Side-chain replacements in a nanobody against acylphosphatase

The target is a eukaryotic acylphosphatase.

Target sequence: MYSFQFEVLGKVQGVYFRKYTQLKAQELDLVGWVQNTKQGTVIGIAQGRRTNELKEWLKHTGSPKSVIKKTDFKNDKIIDELEYDQFDIIK

Starting nanobody, with both chains numbered sequentially rather than by an antibody scheme: QVQLVESGGGLVQAGGSLRLSCAASGSILLVVQMGWYRQAPGKERELVAAIRIVDGRTYYADSVKGRFTISRDNAKNTVYLQMNSLKPEDTAVYYCAASYIESEVDYWGQGTQVTVSS

Predicted complex (target, then binder):
Amino acid sequence: MYSFQFEVLGKVQGVYFRKYTQLKAQELDLVGWVQNTKQGTVIGIAQGRRTNELKEWLKHTGSPKSVIKKTDFKNDKIIDELEYDQFDIIK
Amino acid sequence: QVQLVESGGGLVQAGGSLRLSCAASGSILLVVQMGWYRQAPGKERELVAAIRIVDGRTYYADSVKGRFTISRDNAKNTVYLQMNSLKPEDTAVYYCAASYIESEVDYWGQGTQVTVSS
């Protein structure tokens, strides 16, 4: 299984980006979390098998009213066990 | 690029208490877990306590349960280890640790010596 972290830059706060990320992650059977930063970005971690599909969504799609300027992926790892029970929105 | 600075170590008599602090700085937004490890002379470094950043879930080694408490101050990006009822076998260098996944340590502090005399 795979783990990756992300930071999404652009018009990504106040546009339901975290909620749509949660829904997409749930569709893909991914666990982890997503959070707004004080810098106006969205960060998170996702773990599971279908991680590449979430990466593509975070690069090219996002929530309907979002504008993605750049998406950074960091700390890609192969993991033996999932480290979260579900995909959570962190306030 | 995470820096971890420990403080609070020292010499204490058995039965006493110490509080360790670890201040984290740098690229800390993606750190998912912080914790404390210890290493006594001639032994492997062992996990003592850990705290998950997103929800505050804690883990303790069996040898310290009920005596040590890990906590975090989100505003200061600082993790604490309250060590009560100290025993000579708690003598070790204590290292702060930060992780991007819970199963690994990505950054270590310099360590702080804790010495418990009988």

All structures and binding outcomes here are computed predictions, and none comes from an experiment.

1. What does L29T/E102D/D106E do to the starting nanobody? Result: it ranks lower, so the start remains the working design. Originally, the binder's Leu29 grazes target Thr37, Gln39 and Ile43, its Glu102 makes a backbone hydrogen bond to target Glu83, and its Asp106 forms a salt bridge with target Lys77. The replacements preserve both charges, but the variant has no reliable pose to show which one hurts.

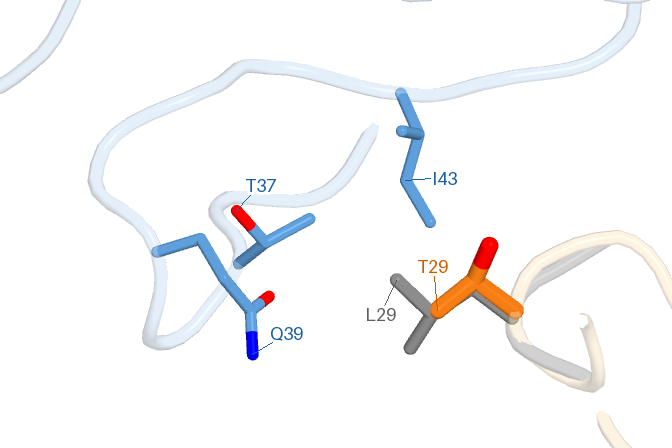
L29T overlaid on the starting pose, with the old side chain gray, the new one orange, and target Thr37, Gln39 and Ile43 blue. Dashes in these pictures mark polar contacts in a single prediction; the discussion ignores those that don't recur across predictions.

2. What if two CDR3 acids become amides, in E102N/D106N? Result: the pair is predicted to impair binding. No dependable pose emerges. A neutral asparagine cannot reproduce the salt bridge from binder Asp106 to target Lys77, a plausible cost, though the replacement beside target Glu83 may also contribute.

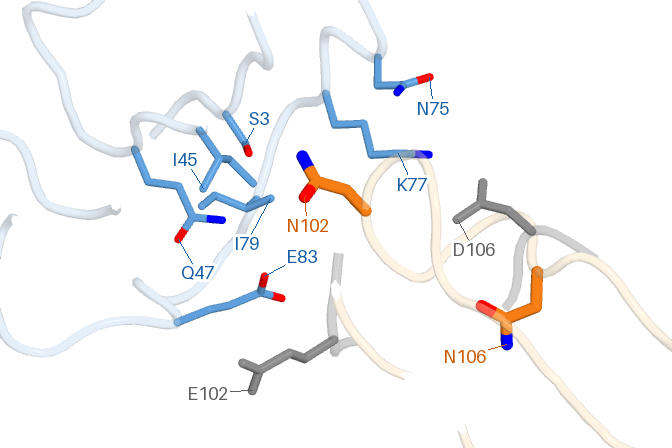
E102N/D106N on the starting pose, with target residues including Lys77 and Glu83.

3. How does V32A/Y100L/E102N fare? Result: it ranks below the working design. Binder Tyr100 normally lies against target Gln5 and Asn75, while binder Val32 brushes target Gln5, Trp33, Ile45 and Tyr84. Smaller side chains may cover these surfaces less well, but the pose is uncertain and position 102 changes too.

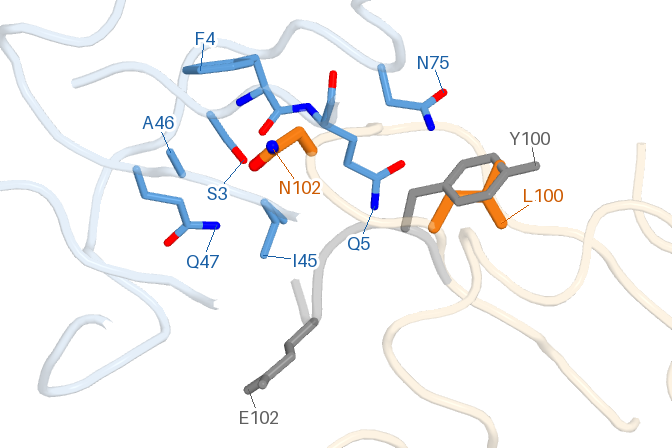
Y100L and E102N on the starting pose, near target Gln5, Ile45, Gln47 and Asn75.

4. What comes of Y100H/E104W? Result: predicted binding weakens. The variant cannot be placed with confidence. Tryptophan removes the charge that pairs binder Glu104 with target Lys77, and histidine offers target Gln5 and Asn75 a smaller ring than tyrosine does. Either could account for the drop.

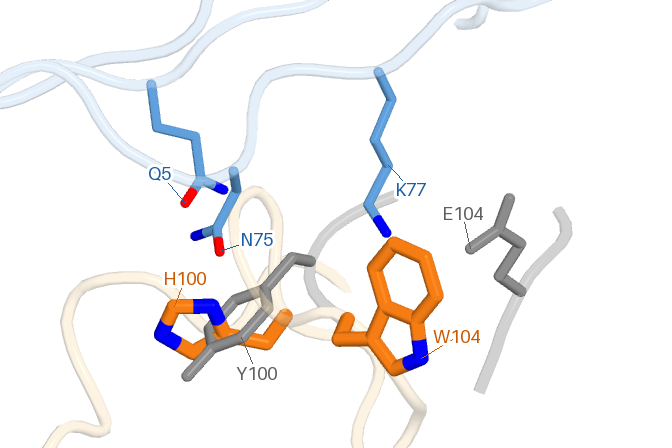
Y100H/E104W on the starting pose, beside target Gln5, Asn75 and Lys77.

5. Does R57S, alone in CDR2, make a difference? Result: the variant ranks lower. Binder Arg57 has no persistent contact with the target, yet with serine there the complex has no trustworthy pose. The contacts do not explain this loss.

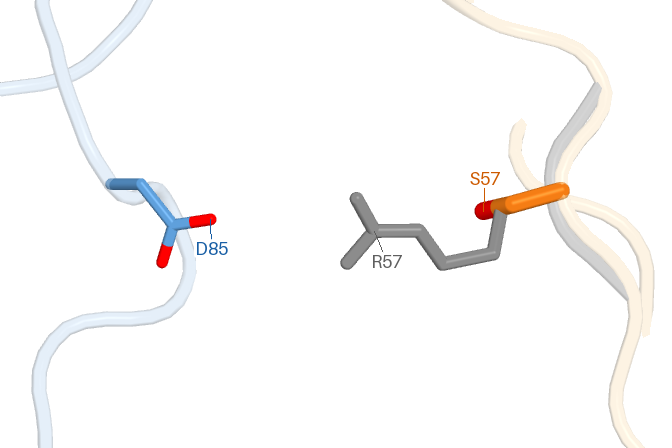
R57S on the starting pose, with target Asp85.

6. What happens with L30Q/Y100W/I101T? Result: these replacements are expected to impair binding. In the working design, binder Leu30 rests against target Gln5, Ile43 and Lys74, and binder Ile101 against target Lys77. Polar replacements may suit this packing poorly, since even lysine has a long hydrocarbon stem. With the pose unresolved, the larger ring at position 100 is also a suspect.

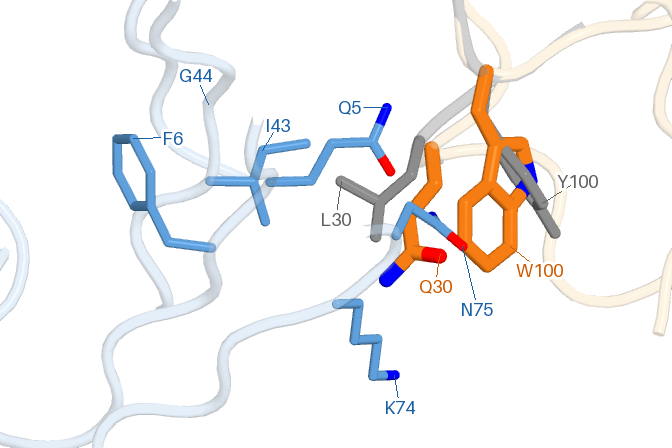
L30Q and Y100W on the starting pose, among target Gln5, Phe6, Ile43, Lys74 and Asn75.

7. Where does V32T/Y100A land? Result: it ranks lower than the working design. Alanine can still make a backbone hydrogen bond, but it lacks the ring that binder Tyr100 lays against target Gln5 and Asn75. Threonine adds a hydroxyl near target Trp33 and Ile45, a largely nonpolar spot. Both are possible costs, and no reliable pose separates them.

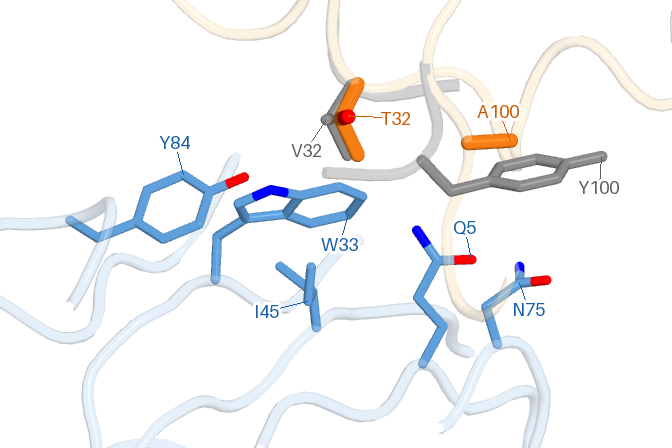
V32T/Y100A on the starting pose, with target Gln5, Trp33, Ile45, Asn75 and Tyr84.

8. What does E102Q do by itself? Result: it is predicted to improve binding and joins the working design. Binder Gln102 keeps the glutamate's packing and backbone hydrogen bond with target Glu83, and adds a bond to that residue's backbone. An amide can donate a hydrogen bond where a carboxylate cannot, which may help here. Elsewhere, binder Arg52 gains packing against target Tyr84, while binder Tyr100 loses its packing against target Gln5.

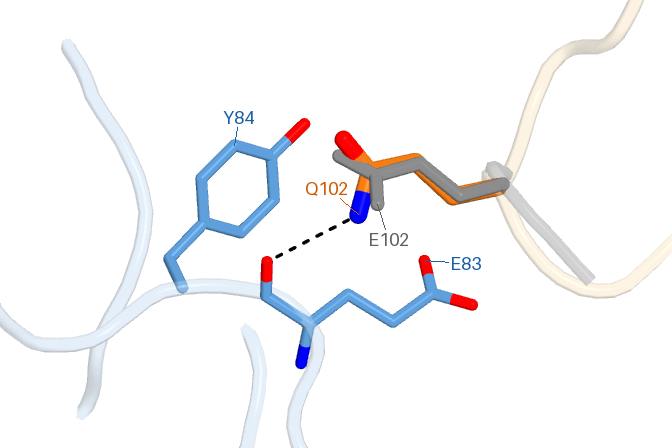
E102Q beside target Glu83 and Tyr84.

9. How does R52V/Y100Q/S103N compare? Result: it ranks far lower. Binder Arg52 had hydrogen-bonded to the backbone of target Glu83, which a valine side chain cannot do. Binder Ser103 had bonded to the same glutamate through both backbone and hydroxyl, and binder Tyr100 had leaned on target Asn75. Disturbing all three may be too much, although the new pose is too uncertain to tell.

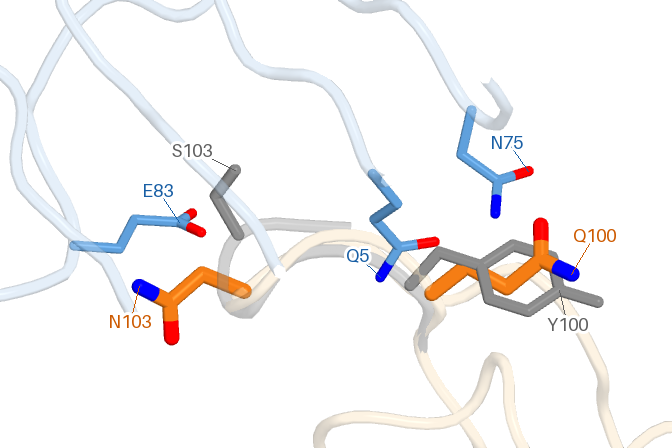
Y100Q and S103N on the working design's pose, with target Gln5, Asn75 and Glu83.

10. What is the effect of L30F/Q33R/Q102D? Result: the variant ranks higher, and all three replacements carry forward. Binder Phe30 keeps leucine's backbone bond to target Gln5 and extends its packing from target Gln5 and Lys74 to Phe6 and Ile43. Binder Arg33, like the glutamine before it, makes no lasting contact. Binder Asp102 keeps its own backbone bond to target Glu83, but gives up the amide's extra bond and brings like charges together. The broader aromatic contact may outweigh that, though no variant isolates it.

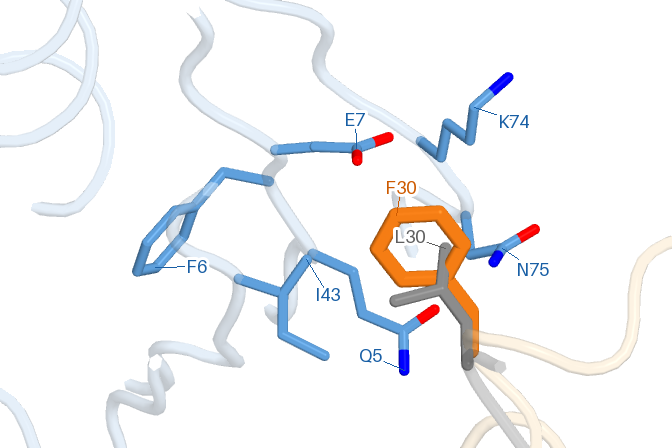
L30F among target Gln5, Phe6, Glu7, Ile43, Lys74 and Asn75.

11. What follows from Y100R/S103N? Result: predicted binding falls sharply. No convincing pose remains. Arginine substitutes a flexible, charged chain for the ring against target Asn75, and asparagine may be too long to copy serine's bonds to target Glu83. Both variants containing S103N fare very poorly, but both also replace binder Tyr100.

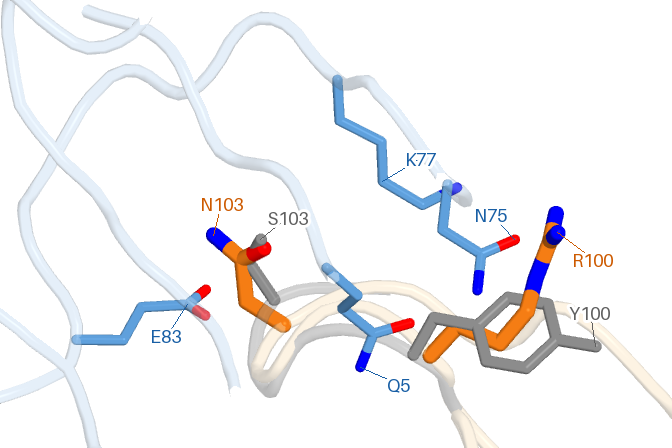
Y100R/S103N on the working design's pose, near target Gln5, Asn75, Lys77 and Glu83.

12. Does V31I in CDR1 shift the ranking? Result: it ranks about the same, and the working design keeps valine. Neither side chain makes a sustained contact with the target, so the extra carbon probably has little to act on.

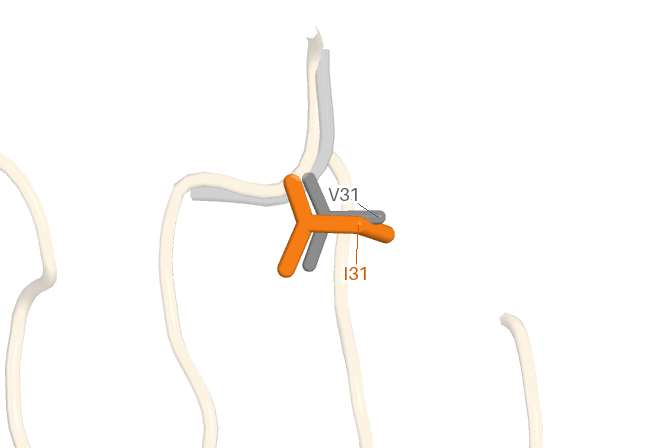
V31I, with no target residue near enough to draw.

13. What about adding two charges with V32R/S103E? Result: this is predicted to impair binding severely. Binder Val32 only skims target Gln5, Trp33 and Tyr84, but there may be no room for arginine. Glutamate at binder position 103 would put an acid where a hydroxyl had bonded to target Glu83. Lacking a credible pose, crowding and repulsion both remain inferences.

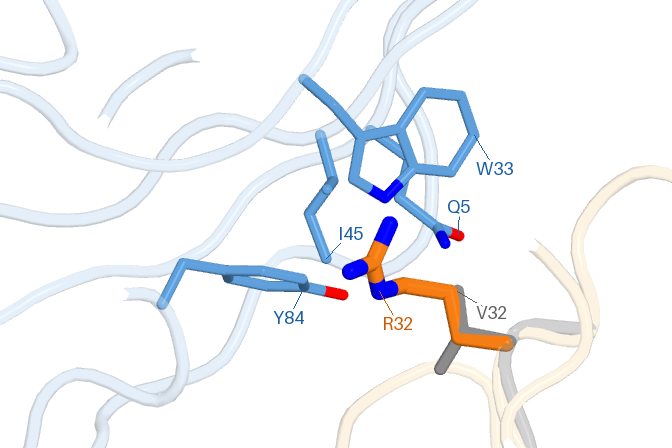
V32R on the working design's pose, with target Gln5, Trp33, Ile45 and Tyr84.

14. How does trimming CDR3 with S99G/I101V turn out? Result: it ranks higher and becomes the working design. Binder Val101 sits against target Lys77 as isoleucine did, and binder position 99 has no stable contact before or after. Glycine might let the loop settle more comfortably, but the contacts reveal neither the cause nor which replacement matters.

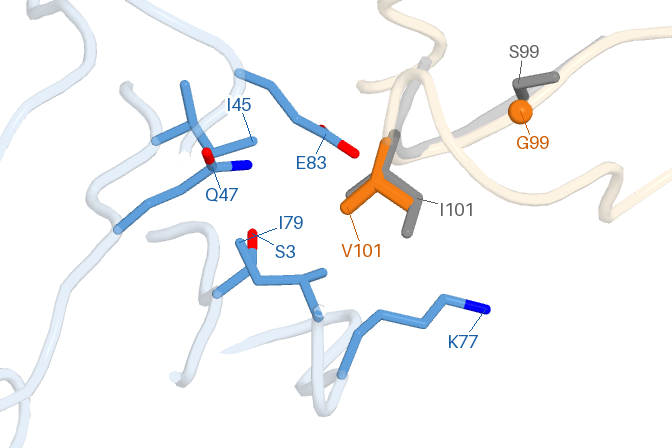
S99G/I101V with target Ser3, Ile45, Gln47, Lys77, Ile79 and Glu83.

15. What does D106G do on its own? Result: the variant ranks far below the working design. Glycine removes the carboxylate that binder Asp106 offers target Lys77, and the nanobody can no longer be placed reliably. This single replacement suggests that the salt bridge matters, although added backbone flexibility could also contribute.

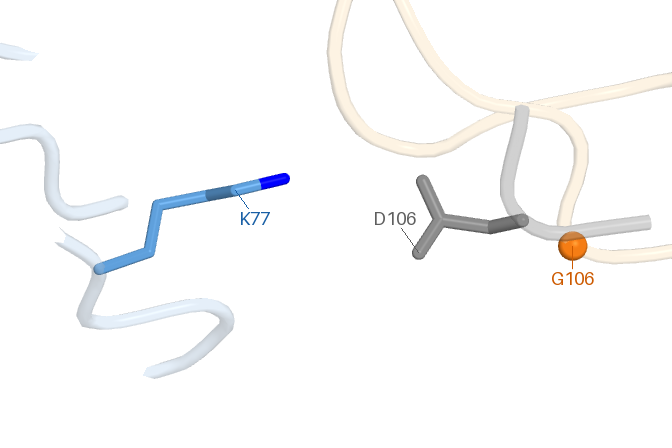
D106G on the working design's pose, beside target Lys77.

16. What happens with a ring at position 101, in V101Y? Result: modelled binding is much worse, so valine stays. Binder Tyr101 retains the contact with target Lys77, spreads onto target Ser3, Ile45, Asn75 and Glu83, and hydrogen-bonds to Ser3 and the Asn75 backbone. However, binder Ser103 loses both bonds to target Glu83, and binder Glu104 no longer lies against target Lys77. The bulky ring appears to gain its contacts at the expense of more valuable ones nearby.

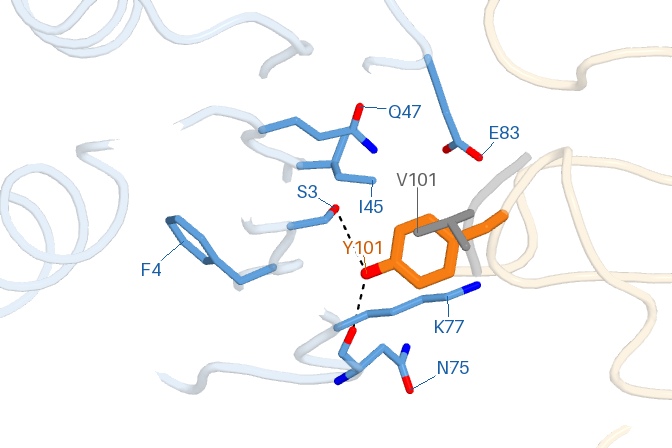
V101Y among target Ser3, Ile45, Asn75, Lys77 and Glu83.

The best design is variant 14, which carries L30F/Q33R/S99G/I101V/E102D relative to the start. It ranks far higher than the starting nanobody, and its interface is predicted with moderate confidence.

Final sequence: QVQLVESGGGLVQAGGSLRLSCAASGSILFVVRMGWYRQAPGKERELVAAIRIVDGRTYYADSVKGRFTISRDNAKNTVYLQMNSLKPEDTAVYYCAAGYVDSEVDYWGQGTQVTVSS

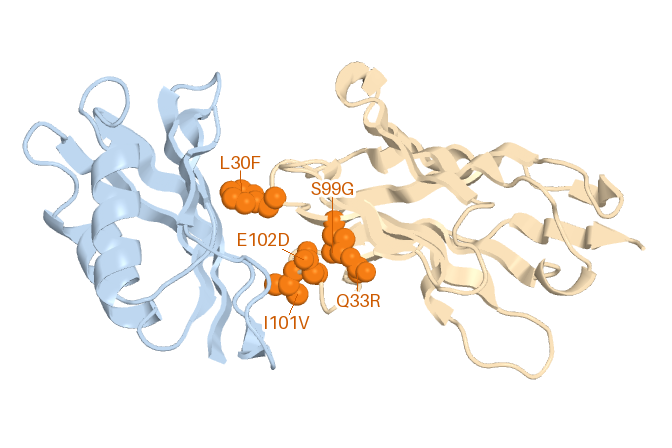
The whole final complex, with the target pale blue, the binder pale orange and the side chains that differ from the start as orange spheres.

So what does this target want from a binder? In CDR1, the predictions favor a large nonpolar side chain at position 30 to cover target Gln5, Phe6, Ile43 and Lys74, though phenylalanine is only tested alongside other replacements. Binder Leu29 also rests on target Ile43. In CDR2, Val54 covers target Trp33 and Ile90, while Arg52 reaches target Tyr84 and the Glu83 backbone.

In CDR3, the predictions favor acids at 104 and 106 to pair with target Lys77, a compact nonpolar residue at 101 against that same lysine, and serine at 103 to bond with target Glu83. Binder position 102 holds that glutamate through its backbone, and both glutamine and aspartate appear there in higher-ranking designs. The backbones of binder residues 30 and 100 bond to target Gln5, and tyrosine is the safest choice at 100: every variant replacing it ranks lower, although none changes it alone.

The clearest things to avoid, according to the predictions, are glycine in place of binder Asp106, a bulky tyrosine at 101, and serine in place of binder Arg57, despite that arginine's lack of a steady contact. A side chain that touches more of the target is a poor trade if it disrupts its neighbors' hold on target Lys77 and Glu83.